Side-chain swaps in a nanobody against an Algoriphagus START domain-containing protein

The starting design is a 118-residue nanobody, modeled lying across the strands and neighboring loops of a START domain-containing protein from Algoriphagus. All structures here are computed, so every effect on binding is a prediction rather than a measurement.

Target sequence: MTFFSWILVTQQKDCELRKSADGIEVYTCKMEDSKINSIQSTFTVSSSFTTLSEALFDLNNFHKWQYKIIKTEMLKRISKDEFIYRAELETPWPVSNRDLILHVKMSQTATPQEYHFSAIGKPDFIPPREGFVRVPVSEAHWYIKVLDKNNIHIRHSILIDPGGSIPSWLMNLSLAEGPYETFKNLRNYLGSER

Starting nanobody: QVQLVQSGGGLVQAGGSLRLSCAASVRIFSFVRVGWYRQAPGKQRELVADIIRFFRDIYADSGKGRFTISRDNAKNTVYLQMNRLKPEDTAVYYCHALSVGVDNTHAWGQGTQVTVSS

Structure prediction before any mutation:
């Protein structure tokens, strides 16, 4: 019997609605055999796919819509639809700021006009940076369904362990207010046209 | 190379039940997405149900409340339980998996016929 024969990757269950405003819904969902809940969101944006895709790869402007992003840094470009980058996350003093190393990729699914954008943590890609706690686990998925030329439905999930000690009030912000603000800001950002 | 081998299916009377199985050659947790599509004659292939990593399972409206997707990671198998079957559910059912990361890999099962008679 191998070690992997005993590991169950369990189905997601029990979701709690945390925020519902402006057509943005944010849930926390318990994962069997995991101490970490996933955060799941659904919303619609008024945008073409090209504009949305450009925003998702426009590192220098992530601070304009992604909650608490201070700064980004390209680490490796693999293609126009795939790269590895570093992001700095601001936390309230005296909690140490975090950095993330993310491998992102856009791909088309088996369904026409449906796309998958993944952001998968690669915490060992570069050495730790002074002044930051490296996030050890982060995996996010965007399920993008193009409804028409100007309307996109998005389902988003993230599982994240921010590392170190995090006060419960900051975790609560991350559970609902962070995603809500990010997606509200994204909607506004896409409306300003590039 | 990922292989998906399907079993189950067949002929059933309306109101009956079937369970479809899809066995994978690799561990299922390697998939970002794994689920079921169906295609009736003369129609486009459509999603039936999907297990998405770190997300609620997705069901098409046509089978919502009647169909249940599940997985058994020890057996590397995904199931579609179909209850209260209707003639409109007659189609070829396909298992599909998507892996992302190192390589984006689409894998398809061979298909299984489900026929629901009135």
């Amino acid at each position: 019997m191998t070690f992997f024969s005993w590991i169950l990757v369990t189905q997601q269950k029990d979701c709690e609605l945390r925020k519902s405003a402006d057509g943005i819904e944010v849930y926390t969902c318990k994962m069997e055999d995991s101490k970490i809940n996933s955060i799941q969101s659904t919303f619609t944006v008024s945008s073409s796919f090209t504009t949305l895709s450009e925003a998702l790869f426009d590192l220098n402007n992530f601070h304009k819509w992604q909650y608490k992003i201070i700064k980004t840094e390209m680490l490796k470009r693999i293609s126009k639809d795939e790269f590895i980058y570093r992001a700095e996350l601001e936390t309230p003093w005296p909690v140490s700021n975090r950095d993330l190393i993310l491998h992102v990729k856009m791909s088309q699914t088996a369904t026409p006009q449906e796309y998958h954008f993944s952001a998968i943590g690669k915490p060992d890609f570069i050495p730790p940076r002074e002044g930051f706690v490296r996030v050890p686990v982060s995996e996010a998925h965007w399920y993008i369904k193009v409804l028409d030329k100007n309307n996109i439905h998005i389902r988003h999930s993230i599982l994240i362990d921010p590392g170190g000690s995090i006060p419960s009030w900051l975790m609560n912000l991350s559970l609902a207010e962070g995603p809500y603000e990010t997606f509200k800001n994204l909607r506004n950002y896409l409306g300003s046209e590039r | 190379q990922v292989q998906l081998v399907q079993s189950g299916g067949g002929l059933v009377q309306a109101g009956g039940s079937l369970r479809l199985s899809c066995a994978a050659s690799v561990r299922i947790f390697s998939f970002v997405r794994v689920g079921w599509y169906r295609q009736a004659p003369g129609k486009q292939r459509e999603l039936v149900a999907d297990i998405i990593r770190f997300f609620r399972d997705i069901y098409a409206d046509s089978g919502k409340g009647r169909f249940t997707i599940s997985r058994d990671n020890a057996k590397n198998t995904v199931y579609l339980q179909m209850n209260r079957l209707k003639p409109e559910d007659t189609a070829v059912y396909y298992c599909h998996a998507l892996s992302v990361g190192v390589d984006n890999t689409h894998a398809w099962g061979q298909g299984t016929q489900v026929t629901v008679s009135s």

Numbering runs sequentially along each chain, not by an antibody scheme. In the nanobody's CDR2, Phe54 and Phe55 rest against target strands, and Arg53 forms a salt bridge with target Glu139. In CDR1, Val32 meets target His116 and His141, while Arg33 pairs with target Glu114. CDR3 and the framework cradle the target loop around Ala110. Each variant is compared with the parent sequence, meaning the best design so far.

1. F54K in CDR2 greatly reduces predicted binding. Phe54 lies against target Met31, Glu139 and Leu159, whereas the lysine variant cannot be placed reliably. Despite the nearby glutamate, this partly greasy site probably accommodates a charge poorly.

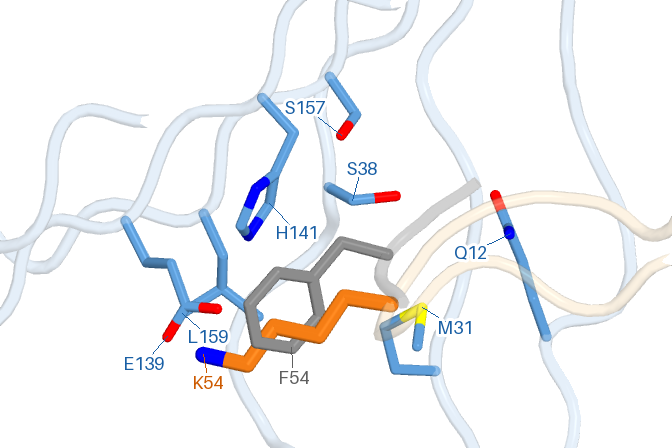
F54K overlaid on the parent's pose near target Met31, Glu139 and Leu159, with the old side chain gray, the new one orange and target residues blue. Throughout, dashed lines are the polar contacts of just the one model drawn; a bond that most other predictions lack is treated as absent in the text.

2. With V32I in CDR1, predicted affinity is lower. Val32 nestles against target His116 and His141, and with isoleucine the model finds no dependable pose. There may be too little room for the extra carbon.

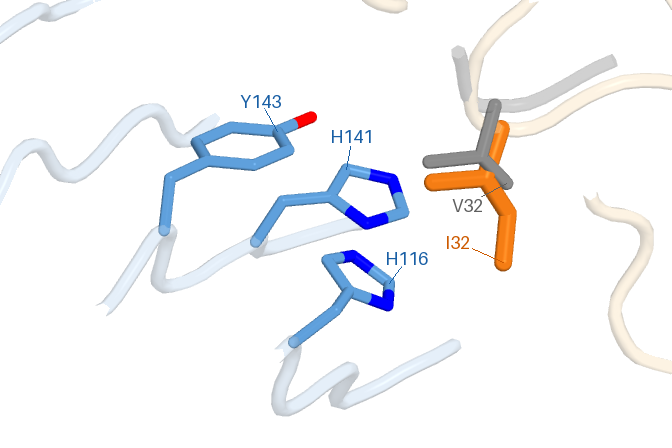
V32I beside target His116, His141 and Tyr143.

3. F54L improves predicted binding. Leucine keeps the contacts with target Met31, Glu139 and Leu159 and adds His141, while its backbone hydrogen bond moves from target Gln40 to Ser157. The nanobody shifts, and its Arg56 gains a salt bridge to target Asp14. A smaller side chain that is still hydrophobic seems to fit more comfortably. This variant becomes the parent sequence.

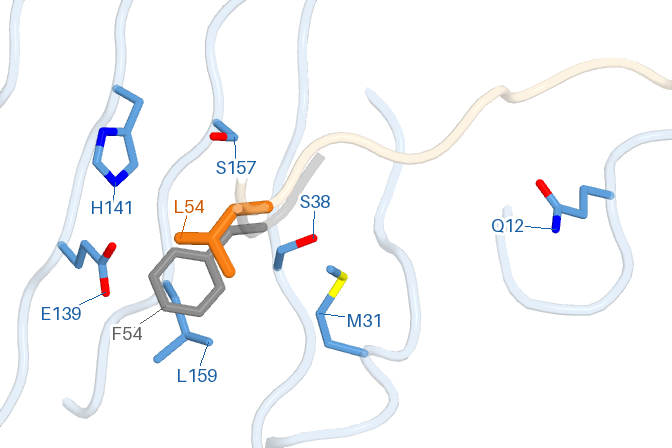
F54L among target Met31, Glu139, His141, Ser157 and Leu159.

4. The CDR3 variant V102D is predicted to bind worse. Neither valine nor aspartate touches the target consistently, so the effect is probably indirect. The pose moves, and nanobody Arg56 loses its salt bridge to target Asp14.

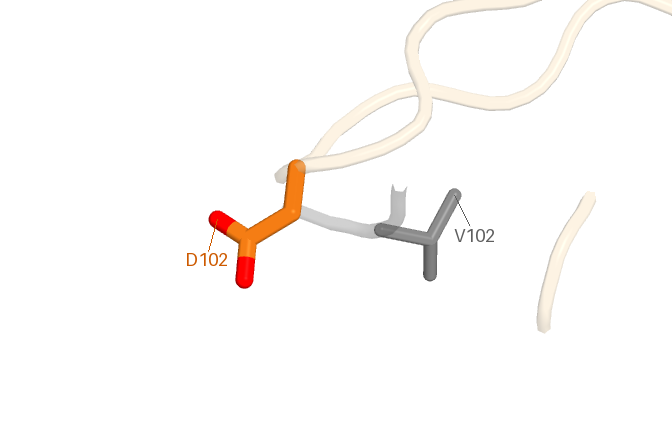
V102D, with no target residue close enough to draw.

5. R53K and D57P together, both in CDR2, make the nanobody far less likely to bind, by the model. In the parent, Arg53 pairs with target Glu139 and leans on His141, while Asp57 only grazes target Gln12. The variant has no trustworthy pose, and this comparison cannot divide the blame between the swaps.

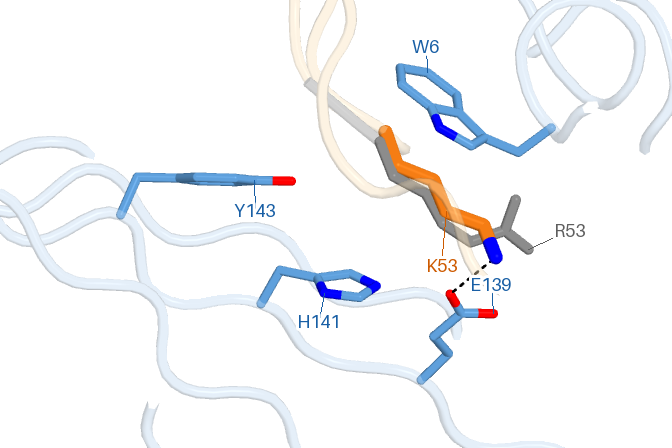
R53K near target Glu139, His141 and Tyr143.

6. Predicted affinity decreases sharply with I52R in CDR2. Ile52 rests against target Tyr143, and the arginine variant finds no convincing placement. The contacts do not explain why this parent copes so poorly with the longer, charged side chain.

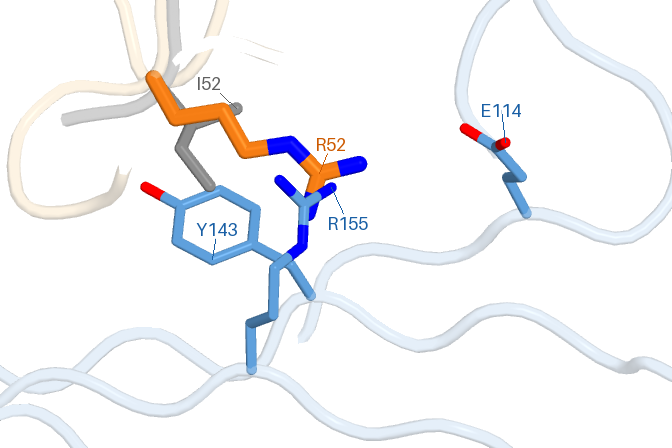
I52R overlaid on the parent's pose, near target Glu114, Tyr143 and Arg155.

7. Combining R56F and I58N in CDR2 leaves predicted affinity much lower. Arg56 pairs with target Asp14 and touches Cys15, Cys29 and Met31, while Ile58 meets target Tyr27 and Gln40. No reliable pose remains. The new ring, the loss of a hydrophobic side chain at 58, or both could be responsible.

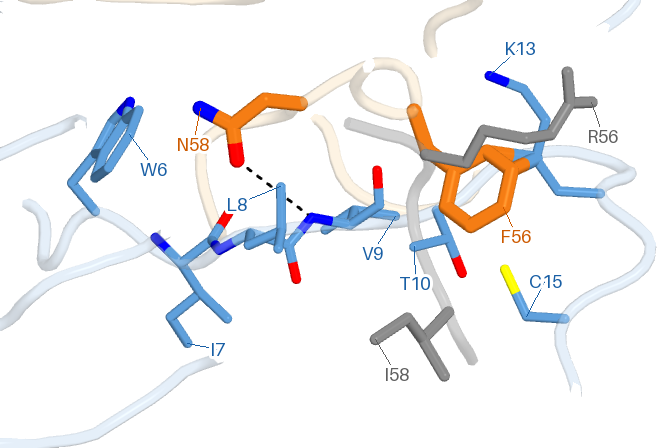
R56F and I58N, with target residues including Trp6, Leu8, Lys13 and Cys15.

8. For F55V in CDR2, predicted binding is greatly reduced. The Phe55 ring spreads across target Gln40, Thr42, Arg155 and His156, and the valine variant cannot be positioned with confidence. Valine is hydrophobic too, but probably too short to cover that surface.

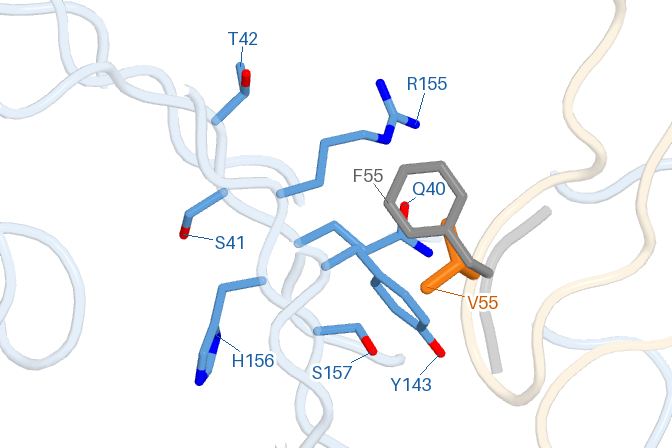
F55V near target Gln40, Thr42, Arg155 and His156.

9. R53K on its own lowers predicted affinity. Lysine keeps the salt bridge to target Glu139 and the backbone hydrogen bond to Tyr143, but loses touch with His141. The pose shifts, and nanobody Arg56 parts from target Asp14. Charge alone seems insufficient: arginine's broad, flat tip may also matter.

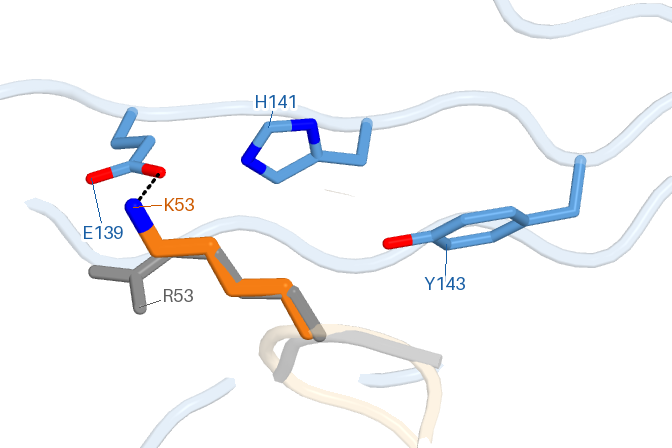
R53K with target Glu139, His141 and Tyr143.

10. With F29M in CDR1 and R56N in CDR2, predicted affinity increases. Met29 touches target Asp33, as phenylalanine does. Asn56 gives up arginine's salt bridge to target Asp14 and merely brushes Cys15, so that bridge is evidently dispensable. As the nanobody resettles, its framework Arg71 pairs with target Asp33 and its Val100 reaches target Lys105. These contacts may explain the gain, but neither swap can take the credit alone. Both carry forward in the new parent sequence.

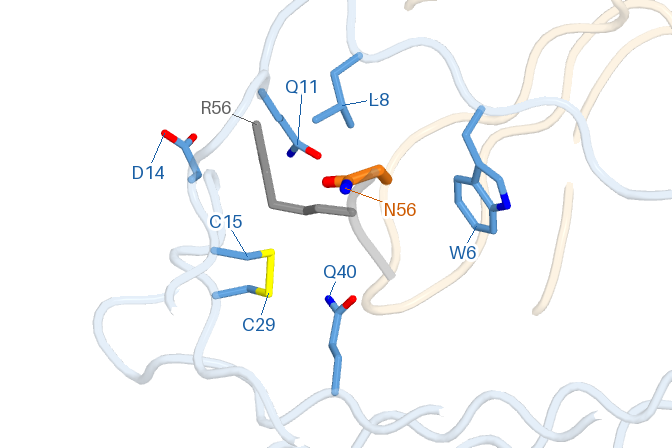
R56N near target Asp14, Cys15, Cys29 and Gln40.

11. L98S in CDR3 leaves predicted binding essentially unchanged. Leu98 touches target His116, whereas serine makes no lasting contact. Gains elsewhere, such as nanobody Arg33 meeting target Tyr143, may offset the losses. The parent sequence keeps leucine.

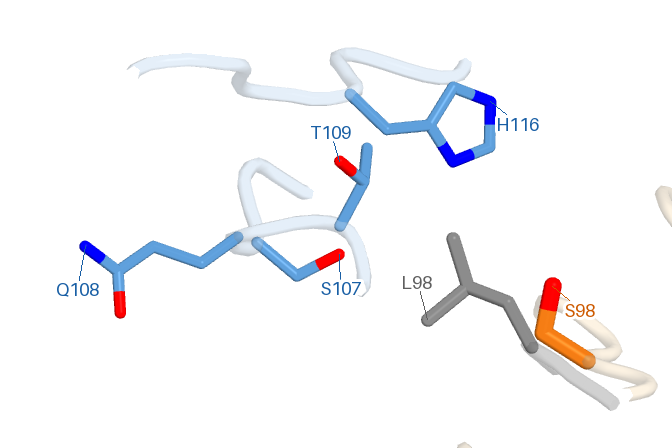
L98S near target Ser107, Thr109 and His116.

12. A variant carrying R53F and I58Y in CDR2 is predicted to bind far worse. In the parent, Arg53 pairs with target Glu139 and Ile58 touches target Trp6; the variant has no dependable pose. Phenylalanine cannot form the salt bridge, which is a plausible cause, though the bulkier tyrosine may contribute.

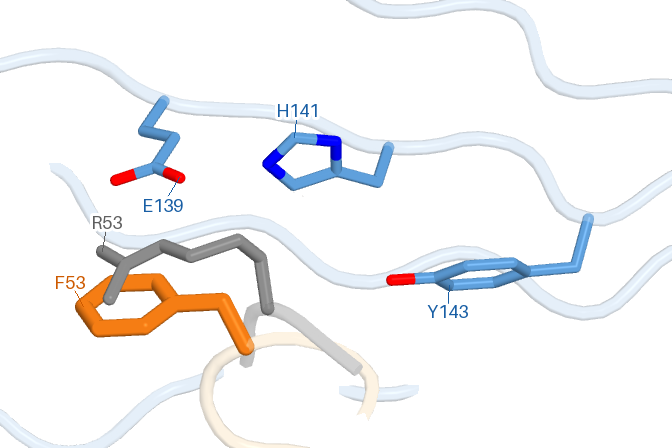
R53F overlaid on the parent's pose, beside target Glu139, His141 and Tyr143.

13. With D57P alone, predicted affinity is much lower. Asp57 only skims target Thr10, and proline has no stable contact. Nanobody Arg53, however, loses its backbone hydrogen bond to target Tyr143, and Val100 leaves target Lys105. Proline restricts the backbone and lacks an amide hydrogen, so it may distort CDR2.

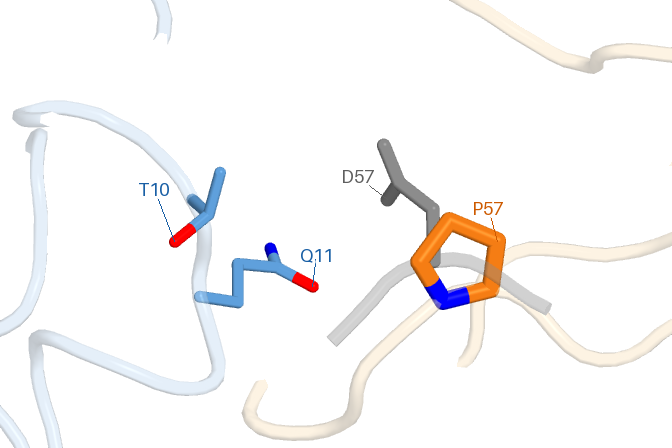
D57P near target Thr10 and Gln11.

14. I52R, now made in the current parent, improves predicted binding. Arginine keeps isoleucine's contact with target Tyr143 and adds a salt bridge to Glu114. Nanobody Arg33 also gains a hydrogen bond to target His116 and a contact with Tyr143. The same swap fares very badly in variant 6, and the two parents differ only by F29M and R56N. That pair may position the nanobody so that arginine can reach the glutamate. Arg52 joins the parent sequence.

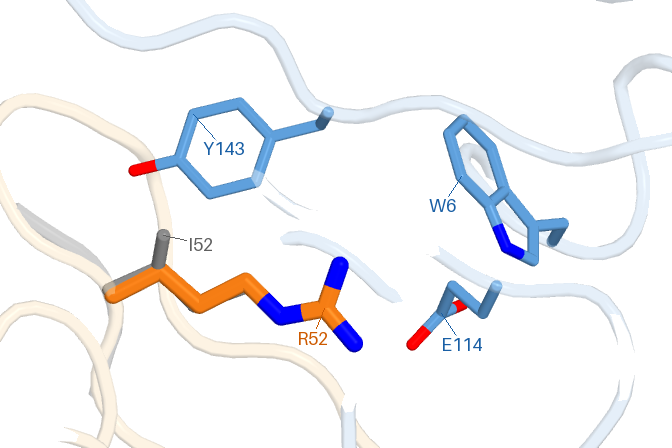
I52R with target Trp6, Glu114 and Tyr143.

15. V32T in CDR1 makes binding far less likely, by the model. Threonine still touches target His116 but loses His141. The pose shifts, and nanobody Arg33 and Leu98 both let go of target His116. Threonine is nearly valine's shape, so its polar hydroxyl is the likely problem. Together with V32I, this suggests a site sensitive to both size and polarity.

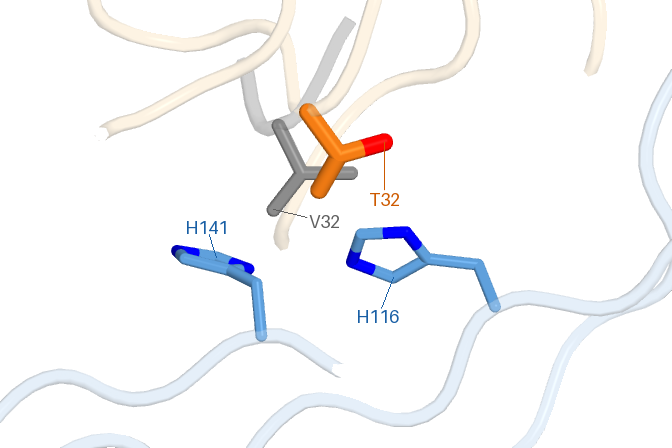
V32T beside target His116 and His141.

16. Predicted affinity decreases steeply with S99Q in CDR3. Ser99 is only just in reach of target Lys105, and glutamine makes no consistent contact. Elsewhere, nanobody Val32 loses target His141, Arg33 and Leu98 lose their links to target His116, and Arg52 comes close to the like-charged target Arg155. The larger side chain may disturb the interface indirectly.

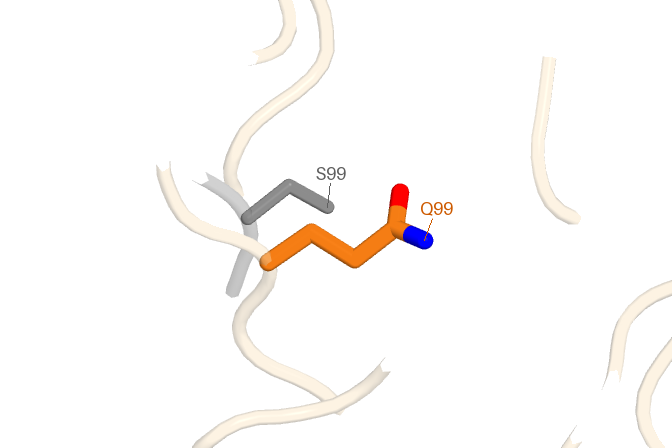
S99Q, with no target residue near enough to show.

The best design overall is variant 14, carrying F29M, I52R, F54L and R56N. It is predicted to bind far better than the starting design, and its interface is modeled with confidence.

Final nanobody: QVQLVQSGGGLVQAGGSLRLSCAASVRIMSFVRVGWYRQAPGKQRELVADIRRLFNDIYADSGKGRFTISRDNAKNTVYLQMNRLKPEDTAVYYCHALSVGVDNTHAWGQGTQVTVSS

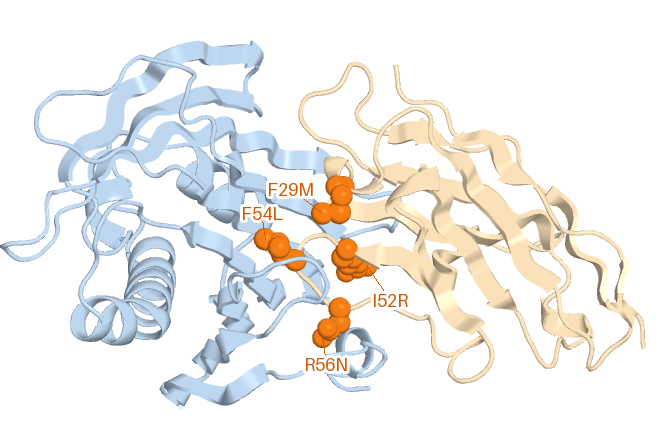
The whole final complex, with the target pale blue, the nanobody pale orange and the side chains that differ from the start as orange spheres.

Against this target, the predictions favor hydrophobic contacts flanked by arginines. Nanobody position 32 suits valine against target His116 and His141. Position 54 suits leucine near target His141 and Leu159, and position 55 a large ring, which in the final design lies against target Tyr143 and Arg155. Arg53 serves target Glu139 better than lysine does, while Arg33 and Arg52 share target Glu114, although Arg52 helps only in the parent carrying Met29 and Asn56. Nanobody Tyr37, His96, His106 and Trp108 hold the target loop around Ala110, and Arg71 pairs with target Asp33, but these positions are untested.

The predictions argue against lysine at nanobody position 54, a small side chain at 55, and a larger or more polar one at 32. They also disfavor proline at 57, glutamine at 99 and aspartate at 102, even though those positions have little or no direct contact with the target.